Researcher: What surface does this nanobody cover on its target, an MBL fold metallo-hydrolase from an Acidobacteriota bacterium?

Target: MIVTGDIFNSTSYPLIDVRAGGSVRGEIAALNNILDKTVSWRQEGGTMIIPGHGRLSNEWEVTEYRDMMVIIRDRVQAMMSKGATLQQVLAAKVSADYDARFGSNSGPWTTAMFIEAVYTSLKE

Starting nanobody: QVQLVESGGGLVQPGGSLRLSCAASGFTSSLYPMGWYRQAPGKQRELVARFASPLVTTYADSVKGRFTISGDNAKNTVYLQMNSLKPEDTAVYYCNAIPFLGRSPSNVEQYWGQGTQVTVSS

The predicted pose of the binder on its target:
Amino acid sequence: MIVTGDIFNSTSYPLIDVRAGGSVRGEIAALNNILDKTVSWRQEGGTMIIPGHGRLSNEWEVTEYRDMMVIIRDRVQAMMSKGATLQQVLAAKVSADYDARFGSNSGPWTTAMFIEAVYTSLKE
Amino acid sequence: QVQLVESGGGLVQPGGSLRLSCAASGFTSSLYPMGWYRQAPGKQRELVARFASPLVTTYADSVKGRFTISGDNAKNTVYLQMNSLKPEDTAVYYCNAIPFLGRSPSNVEQYWGQGTQVTVSS
Repeated sequence: MIVTGDIFNSTSYPLIDVRAGGSVRGEIAALNNILDKTVSWRQEGGTMIIPGHGRLSNEWEVTEYRDMMVIIRDRVQAMMSKGATLQQVLAAKVSADYDARFGSNSGPWTTAMFIEAVYTSLKE
Repeated sequence: QVQLVESGGGLVQPGGSLRLSCAASGFTSSLYPMGWYRQAPGKQRELVARFASPLVTTYADSVKGRFTISGDNAKNTVYLQMNSLKPEDTAVYYCNAIPFLGRSPSNVEQYWGQGTQVTVSS
């Protein structure tokens, strides 16, 4: 059993607190470390993964989450390499295909807050 | 130790304007996101607006286009400009802060002000 804390959440985008040193690259690295550990434990019939929030998940859900983070990072990075501003990245809805499952418009950690954190962490 | 202090409430006629201010003390780090909730008699407290950054704000549908939230990151201060006020905007307005500080949304402390009364009446 692996407890992921705030790194993986089956029902929301990860909290990336740039002010405390969090980054999209750090989040992806942490997810990769979780997946490396699940491979190491596979011999005993699988690994249960306890998300920081939401229901119990298996290795497949963590893989999907990590891949989502890589896709979103790459979309934002591609826009930034062409000179896009934060305002333009927010307007482009770069996470729209994931928003139904992980997004929020009114909760404490909204989709827009998440995208701003991704952008900010890549700009540094 | 964090204290949120609201100001700017009062009595106003329909169609009028008010500007609410909320200042935080007792903390040196950012308290954002900060925002405003309101509670009318006999109703549950509801989100009015939240400010995370100049480009990242949230509004209740009932106030979009009429209310504008803004902030001053250097001062842990949030403002709510309320225009075209209606009688249904009458409520106690509470300042709120949910600083994440490296914690999950489910595990952070919330901070609340004492509230300021807004009354929209002929």

Modeller: It covers a helical patch around L86, M113 and E116, and loops bearing hydrophobic L15, P108 and W109 alongside charged D17 and R19. Numbering runs sequentially along each chain, without an antibody scheme. All structures and binding effects here come from computation, not measurement.

Researcher: Does R to G at position 103, in CDR3, reduce the nanobody's affinity? The arginine only grazes target L15.

Modeller: No, predicted affinity stays about level. Glycine skims target D6 and L15, and binder G102 loses its backbone hydrogen bond to target D17. The arginine seems to add little here. The parent sequence, meaning the best design so far, stays unchanged.

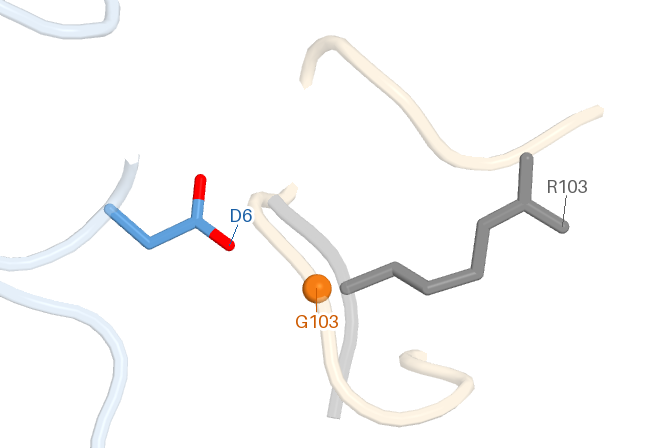
R to G at position 103 near target D6, with the old side chain gray, the new orange and target residues blue. Dashes in these pictures mark polar contacts in a single prediction; the description keeps to bonds found in a majority of the models.

Researcher: How does Y to V at position 32, in CDR1, affect binding strength? The tyrosine brushes target R19.

Modeller: Predicted strength decreases, so the edit is dropped. Valine still brushes that arginine, but binder S30 loses its hydrogen bond to it. These contacts alone don't establish the cause.

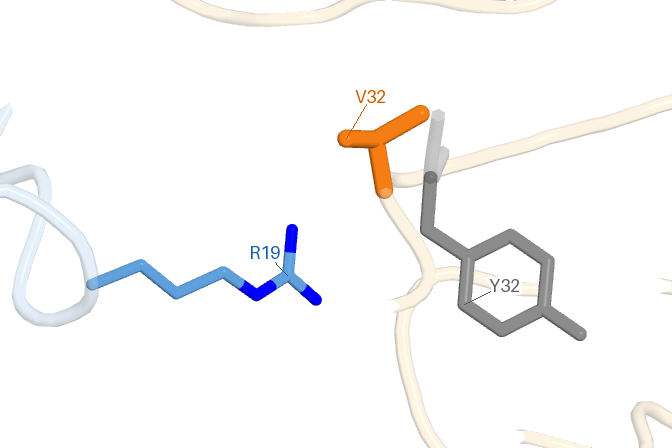
Y to V at position 32, with target R19.

Researcher: What's the likely effect of S to I at position 30, L to N at 55 and I to T at 98? The serine hydrogen-bonds to target R19, the leucine rests against target L86 and Q87, and the isoleucine grazes target P108.

Modeller: Likely a large loss, with no reliable binding arrangement. Removing a hydrogen bond and making a hydrophobic contact polar could both contribute.

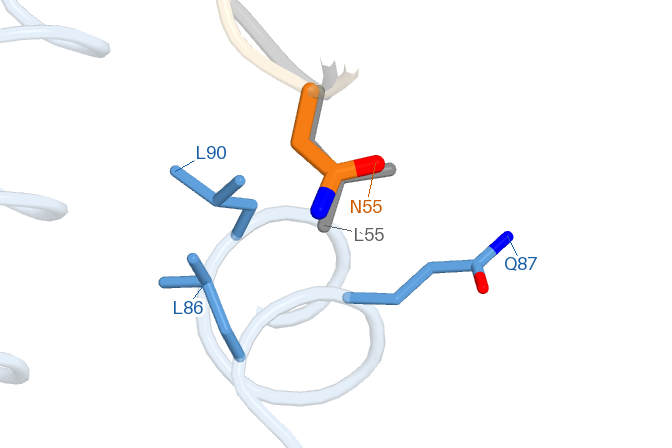
L to N at position 55, overlaid on the parent pose, with target L86, Q87 and L90.

Researcher: What does Y to N at position 32 do, replacing that tyrosine at the edge of target R19?

Modeller: It tightens the modelled interaction and enters the parent sequence. Asparagine makes no steady contact, but the nanobody shifts: its S30 hydrogen-bonds to target D17 instead of R19, and its L31 settles against target L15 and D17. Binder F100 leaves target M113, and binder G102 loses its bond to target D17. The benefit is probably indirect, through repositioning.

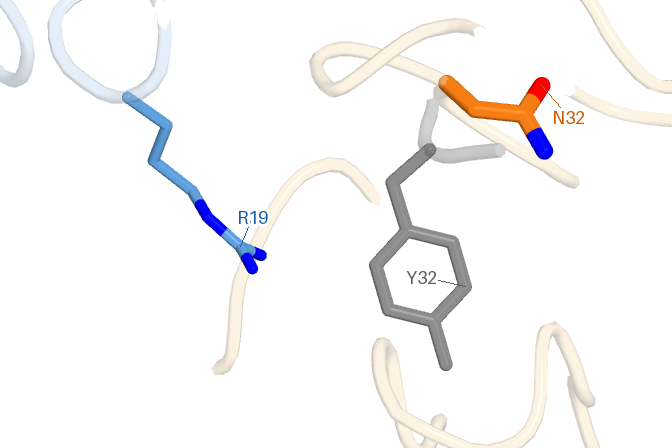
Y to N at position 32, with target R19.

Researcher: Before I order P to T at position 33 with A to Y at 52, do they hurt binding? Both old residues lie against target M113.

Modeller: No, they are predicted to help, and both carry forward. Threonine keeps that contact, while the CDR2 tyrosine spans target R19, W109, M113 and E116. Binder L31, N32 and Y52 gain backbone hydrogen bonds to target R19, and binder R50 reaches target M113, though L31 gives up its packing. The large ring plausibly fills space alanine leaves empty, but neither edit is isolated here.

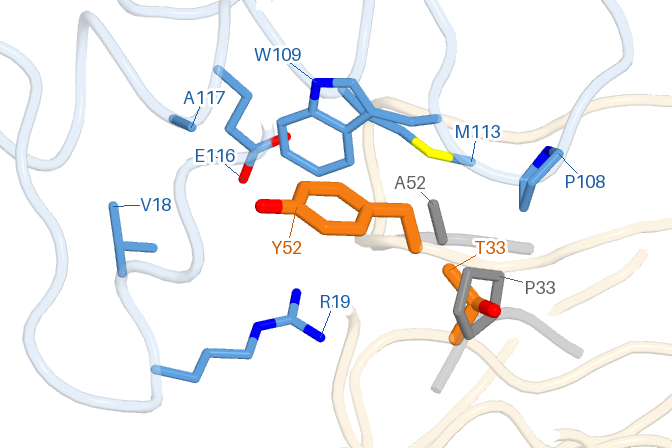
A to Y at position 52 and P to T at 33, with target R19, W109, M113 and E116.

Researcher: Do Y to R at position 52, G to L at 102 and R to Q at 103 reduce affinity? The tyrosine holds that broad patch, the glycine skims target L15, and the arginine now leans on target D6.

Modeller: Yes, predicted affinity falls sharply, and no convincing placement emerges. Losing the ring may matter, as may crowding CDR3.

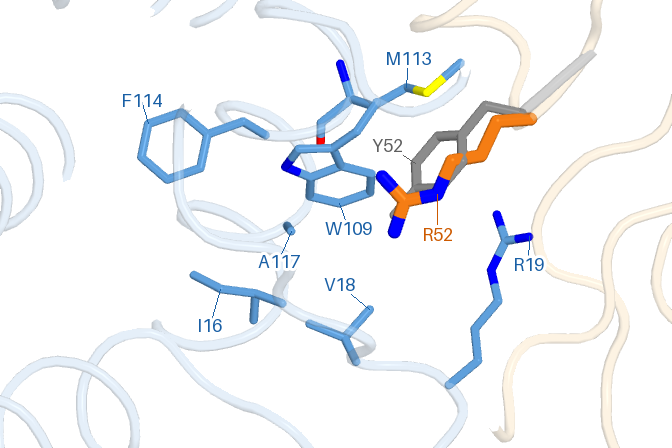
Y to R at position 52, overlaid on the parent pose, with target R19, W109 and M113.

Researcher: What is the impact of S to K at position 53, whose serine hydrogen-bonds to target E116?

Modeller: Computed binding strength drops greatly, leaving the placement uncertain. Although lysine complements glutamate in charge, this spot probably needs a short hydrogen-bonding side chain.

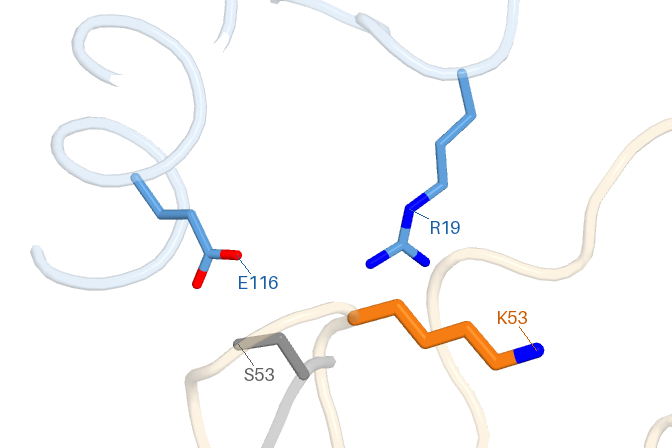
S to K at position 53, overlaid on the parent pose, with target R19 and E116.

Researcher: What should I expect from Y to V at position 52 with S to H at 53? Both old residues contact target E116, the tyrosine also covering R19, W109 and M113.

Modeller: Likely a large loss, without a dependable pose. Valine may reach too little of the patch, and histidine may be too bulky.

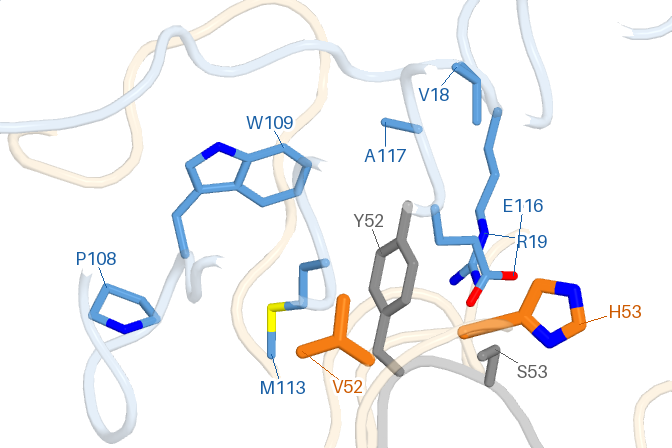
Y to V at position 52 and S to H at 53, overlaid on the parent pose, with target R19, M113 and E116.

Researcher: Say what Y to R at position 52, F to D at 100 and L to M at 101 do. Beyond the tyrosine's patch, the phenylalanine now presses on target D17, which the leucine only brushes.

Modeller: They greatly loosen the predicted interaction, and no clear pose remains. Besides the missing tyrosine, aspartate could be repelled by target D17.

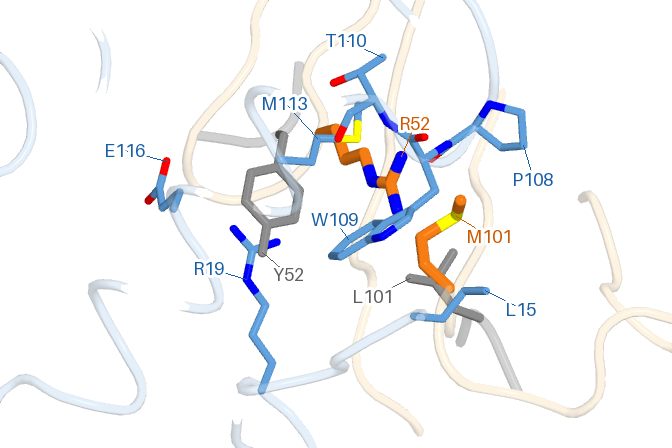
Y to R at position 52 and L to M at 101, overlaid on the parent pose, with target L15, R19, W109 and M113.

Researcher: Would P to V at position 105 hurt binding? This CDR3 proline sits against target L15.

Modeller: No, it is predicted to be essentially neutral, so the parent sequence stands. Valine touches target L15 and W109, while binder R50 loses target M113, perhaps an even trade.

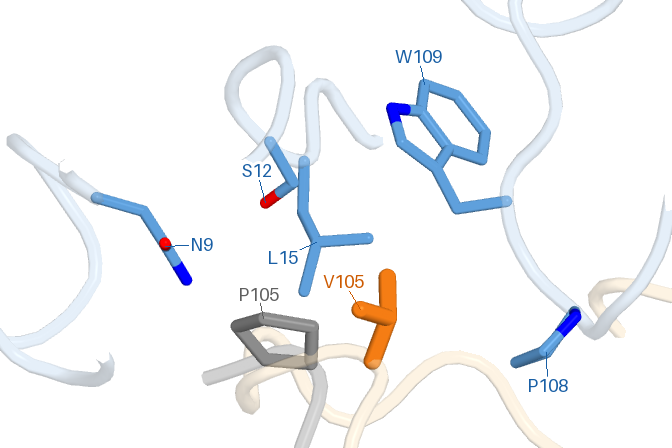
P to V at position 105, with target N9, L15 and W109.

Researcher: Do Y to A at position 52 and R to G at 103 reduce affinity? They remove the ring by target W109 and M113 and the side chain on target D6.

Modeller: Yes, severely in the prediction, which cannot place the nanobody with confidence. The glycine edit is neutral in the starting design, so suspicion falls on the lost ring.

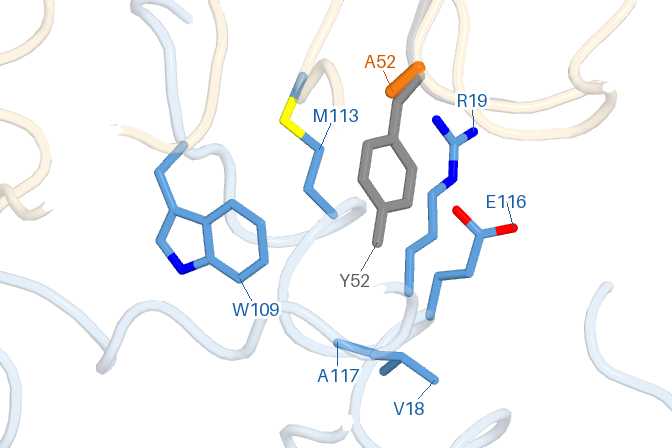
Y to A at position 52, with target R19, W109, M113 and E116.

Researcher: What is the impact of Y to A at position 52 alone, taking the ring off that same patch?

Modeller: Predicted strength decreases steeply, again with no trustworthy pose. This round isolates the tyrosine: the parent sequence depends on it, probably for its broad packing, even though the starting design manages with alanine.

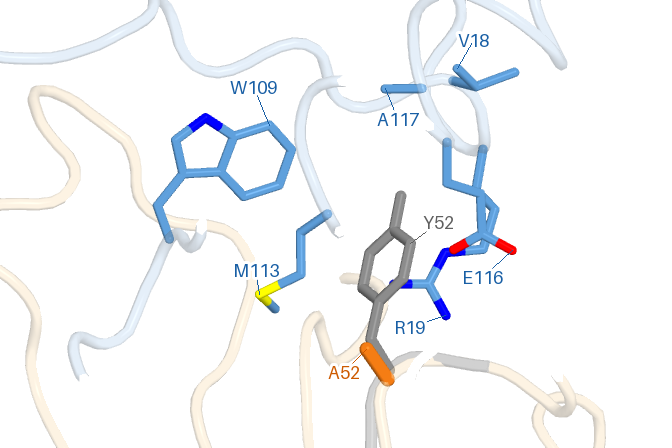
Y to A at position 52, with target V18, R19, W109 and M113.

Researcher: What's the likely effect of N to V at position 32, F to Y at 100 and R to M at 103? The asparagine has a backbone bond to target R19, and the others rest on target D17 and D6, respectively.

Modeller: Likely a gain, and all three join the parent sequence. On the target, valine meets W109, tyrosine covers L15, D17 and W109, and methionine lies on L15 and P108. Binder framework residue N73 picks up target R19 as binder Y52 releases it, and binder R50 leaves target M113. Better hydrophobic coverage may explain the shared gain. Valine at 32 alone weakens predicted binding in the starting design, so context seems to matter.

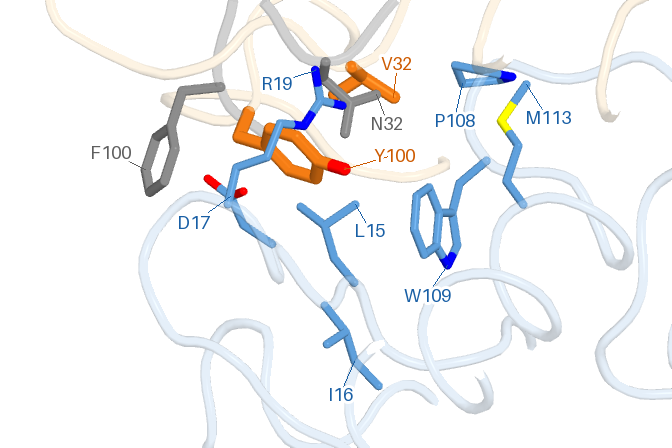
F to Y at position 100 and N to V at 32, with target L15, D17, R19 and W109.

Researcher: What do L to I at position 55 and T to R at 58 do? In CDR2, the leucine contacts target L86 and Q87, and the threonine grazes target N105.

Modeller: They loosen the modelled interaction drastically, leaving no credible placement. Altered branching or arginine's bulk might be responsible, but the contacts don't settle it.

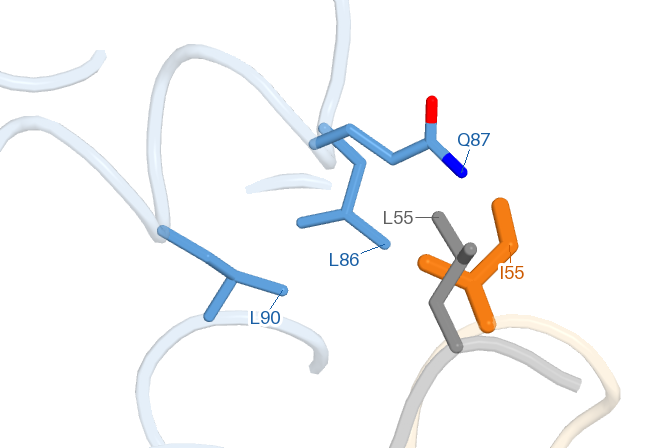
L to I at position 55, with target L86, Q87 and L90.

Researcher: Before I order L to Y at position 31, R to W at 50 and M to Y at 103, do they hurt? The leucine's backbone bonds to target R19, the arginine bonds to the backbone of target S106 and G107, and the methionine covers target L15 and P108.

Modeller: Yes, predicted binding suffers badly, and the pose is unresolved. Tryptophan probably cannot reproduce arginine's hydrogen bonds, and the added rings may crowd the interface.

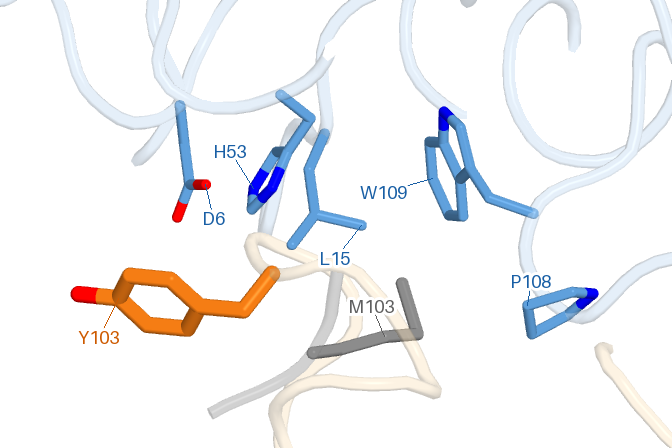
M to Y at position 103, overlaid on the parent pose, with target D6, L15, P108 and W109.

Researcher: Do S to H at position 30 and Y to R at 52 reduce affinity? The serine bonds to target D17, and the tyrosine lies across target W109, M113 and E116.

Modeller: Yes, expected affinity is far lower, with no reliable pose. Arginine again looks a poor substitute for the ring, though histidine may share the blame.

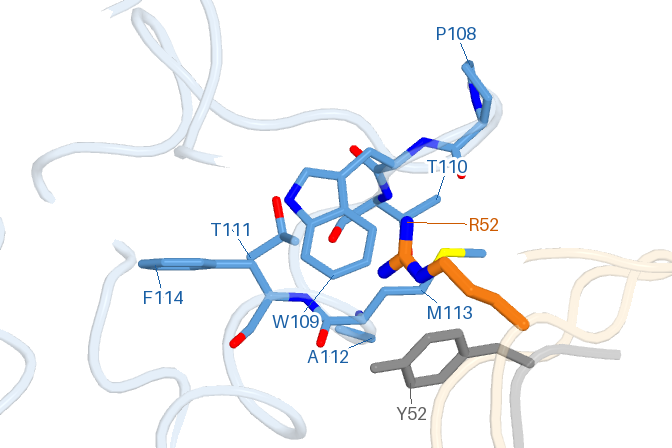
Y to R at position 52, overlaid on the parent pose, with target W109 and M113.

Researcher: What is the impact of L to T at position 31, M to G at 103 and P to V at 105? The leucine's backbone bonds to target R19, the methionine covers target L15 and P108, and the proline now meets target N9.

Modeller: Predicted strength decreases greatly. Threonine bonds to target D17 and touches R19, valine meets target L15 and W109, and binder Y52 regains its backbone bond to target R19. However, glycine only skims target D6 and L15, and binder V32 loses target W109. The lost hydrophobic packing may outweigh the new contacts.

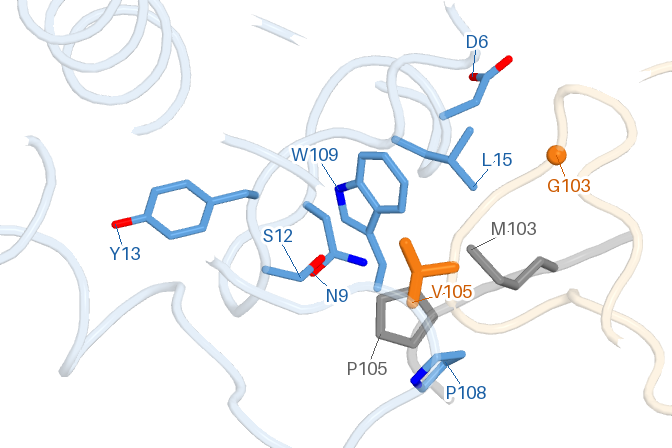
P to V at position 105 and M to G at 103, with target D6, N9, L15 and W109.

Researcher: Which design comes out best overall?

Modeller: The one carrying V32, T33, Y52, Y100 and M103. It is predicted to bind far better than the start, with a confidently modelled interface.

Final nanobody: QVQLVESGGGLVQPGGSLRLSCAASGFTSSLVTMGWYRQAPGKQRELVARFYSPLVTTYADSVKGRFTISGDNAKNTVYLQMNSLKPEDTAVYYCNAIPYLGMSPSNVEQYWGQGTQVTVSS

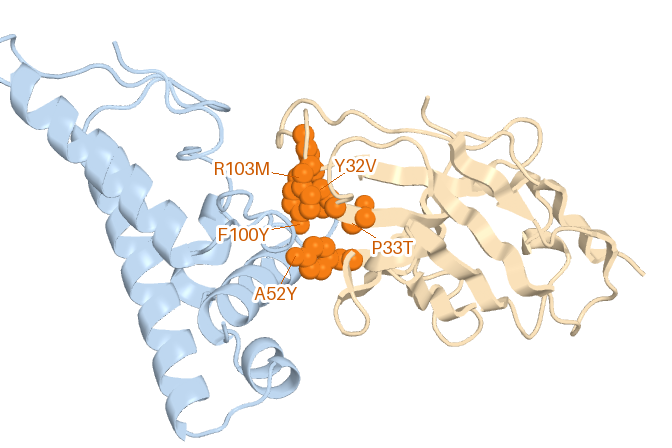
The whole final complex, with the target pale blue, the binder pale orange and side chains that differ from the start as orange spheres.

Researcher: What does this target want from a binder?

Modeller: The predictions favor aromatic and hydrophobic cover for target L15, P108, W109 and M113. The clearest case is binder Y52. Binder V32, Y100 and M103 are supported as a group, while binder T33, L55 and V56 cover the helical patch.

Around that core, they favor hydrogen bonds from small binder residues, S30 to target D17 and S53 to target E116, plus binder R50 to the target's loop backbone and binder L31's backbone to target R19.

They argue against alanine at 52 and lysine at 53 directly. From combined edits only, they also discourage arginine or valine at 52, aspartate at 100, and replacing L55, R50 or M103 in the binder.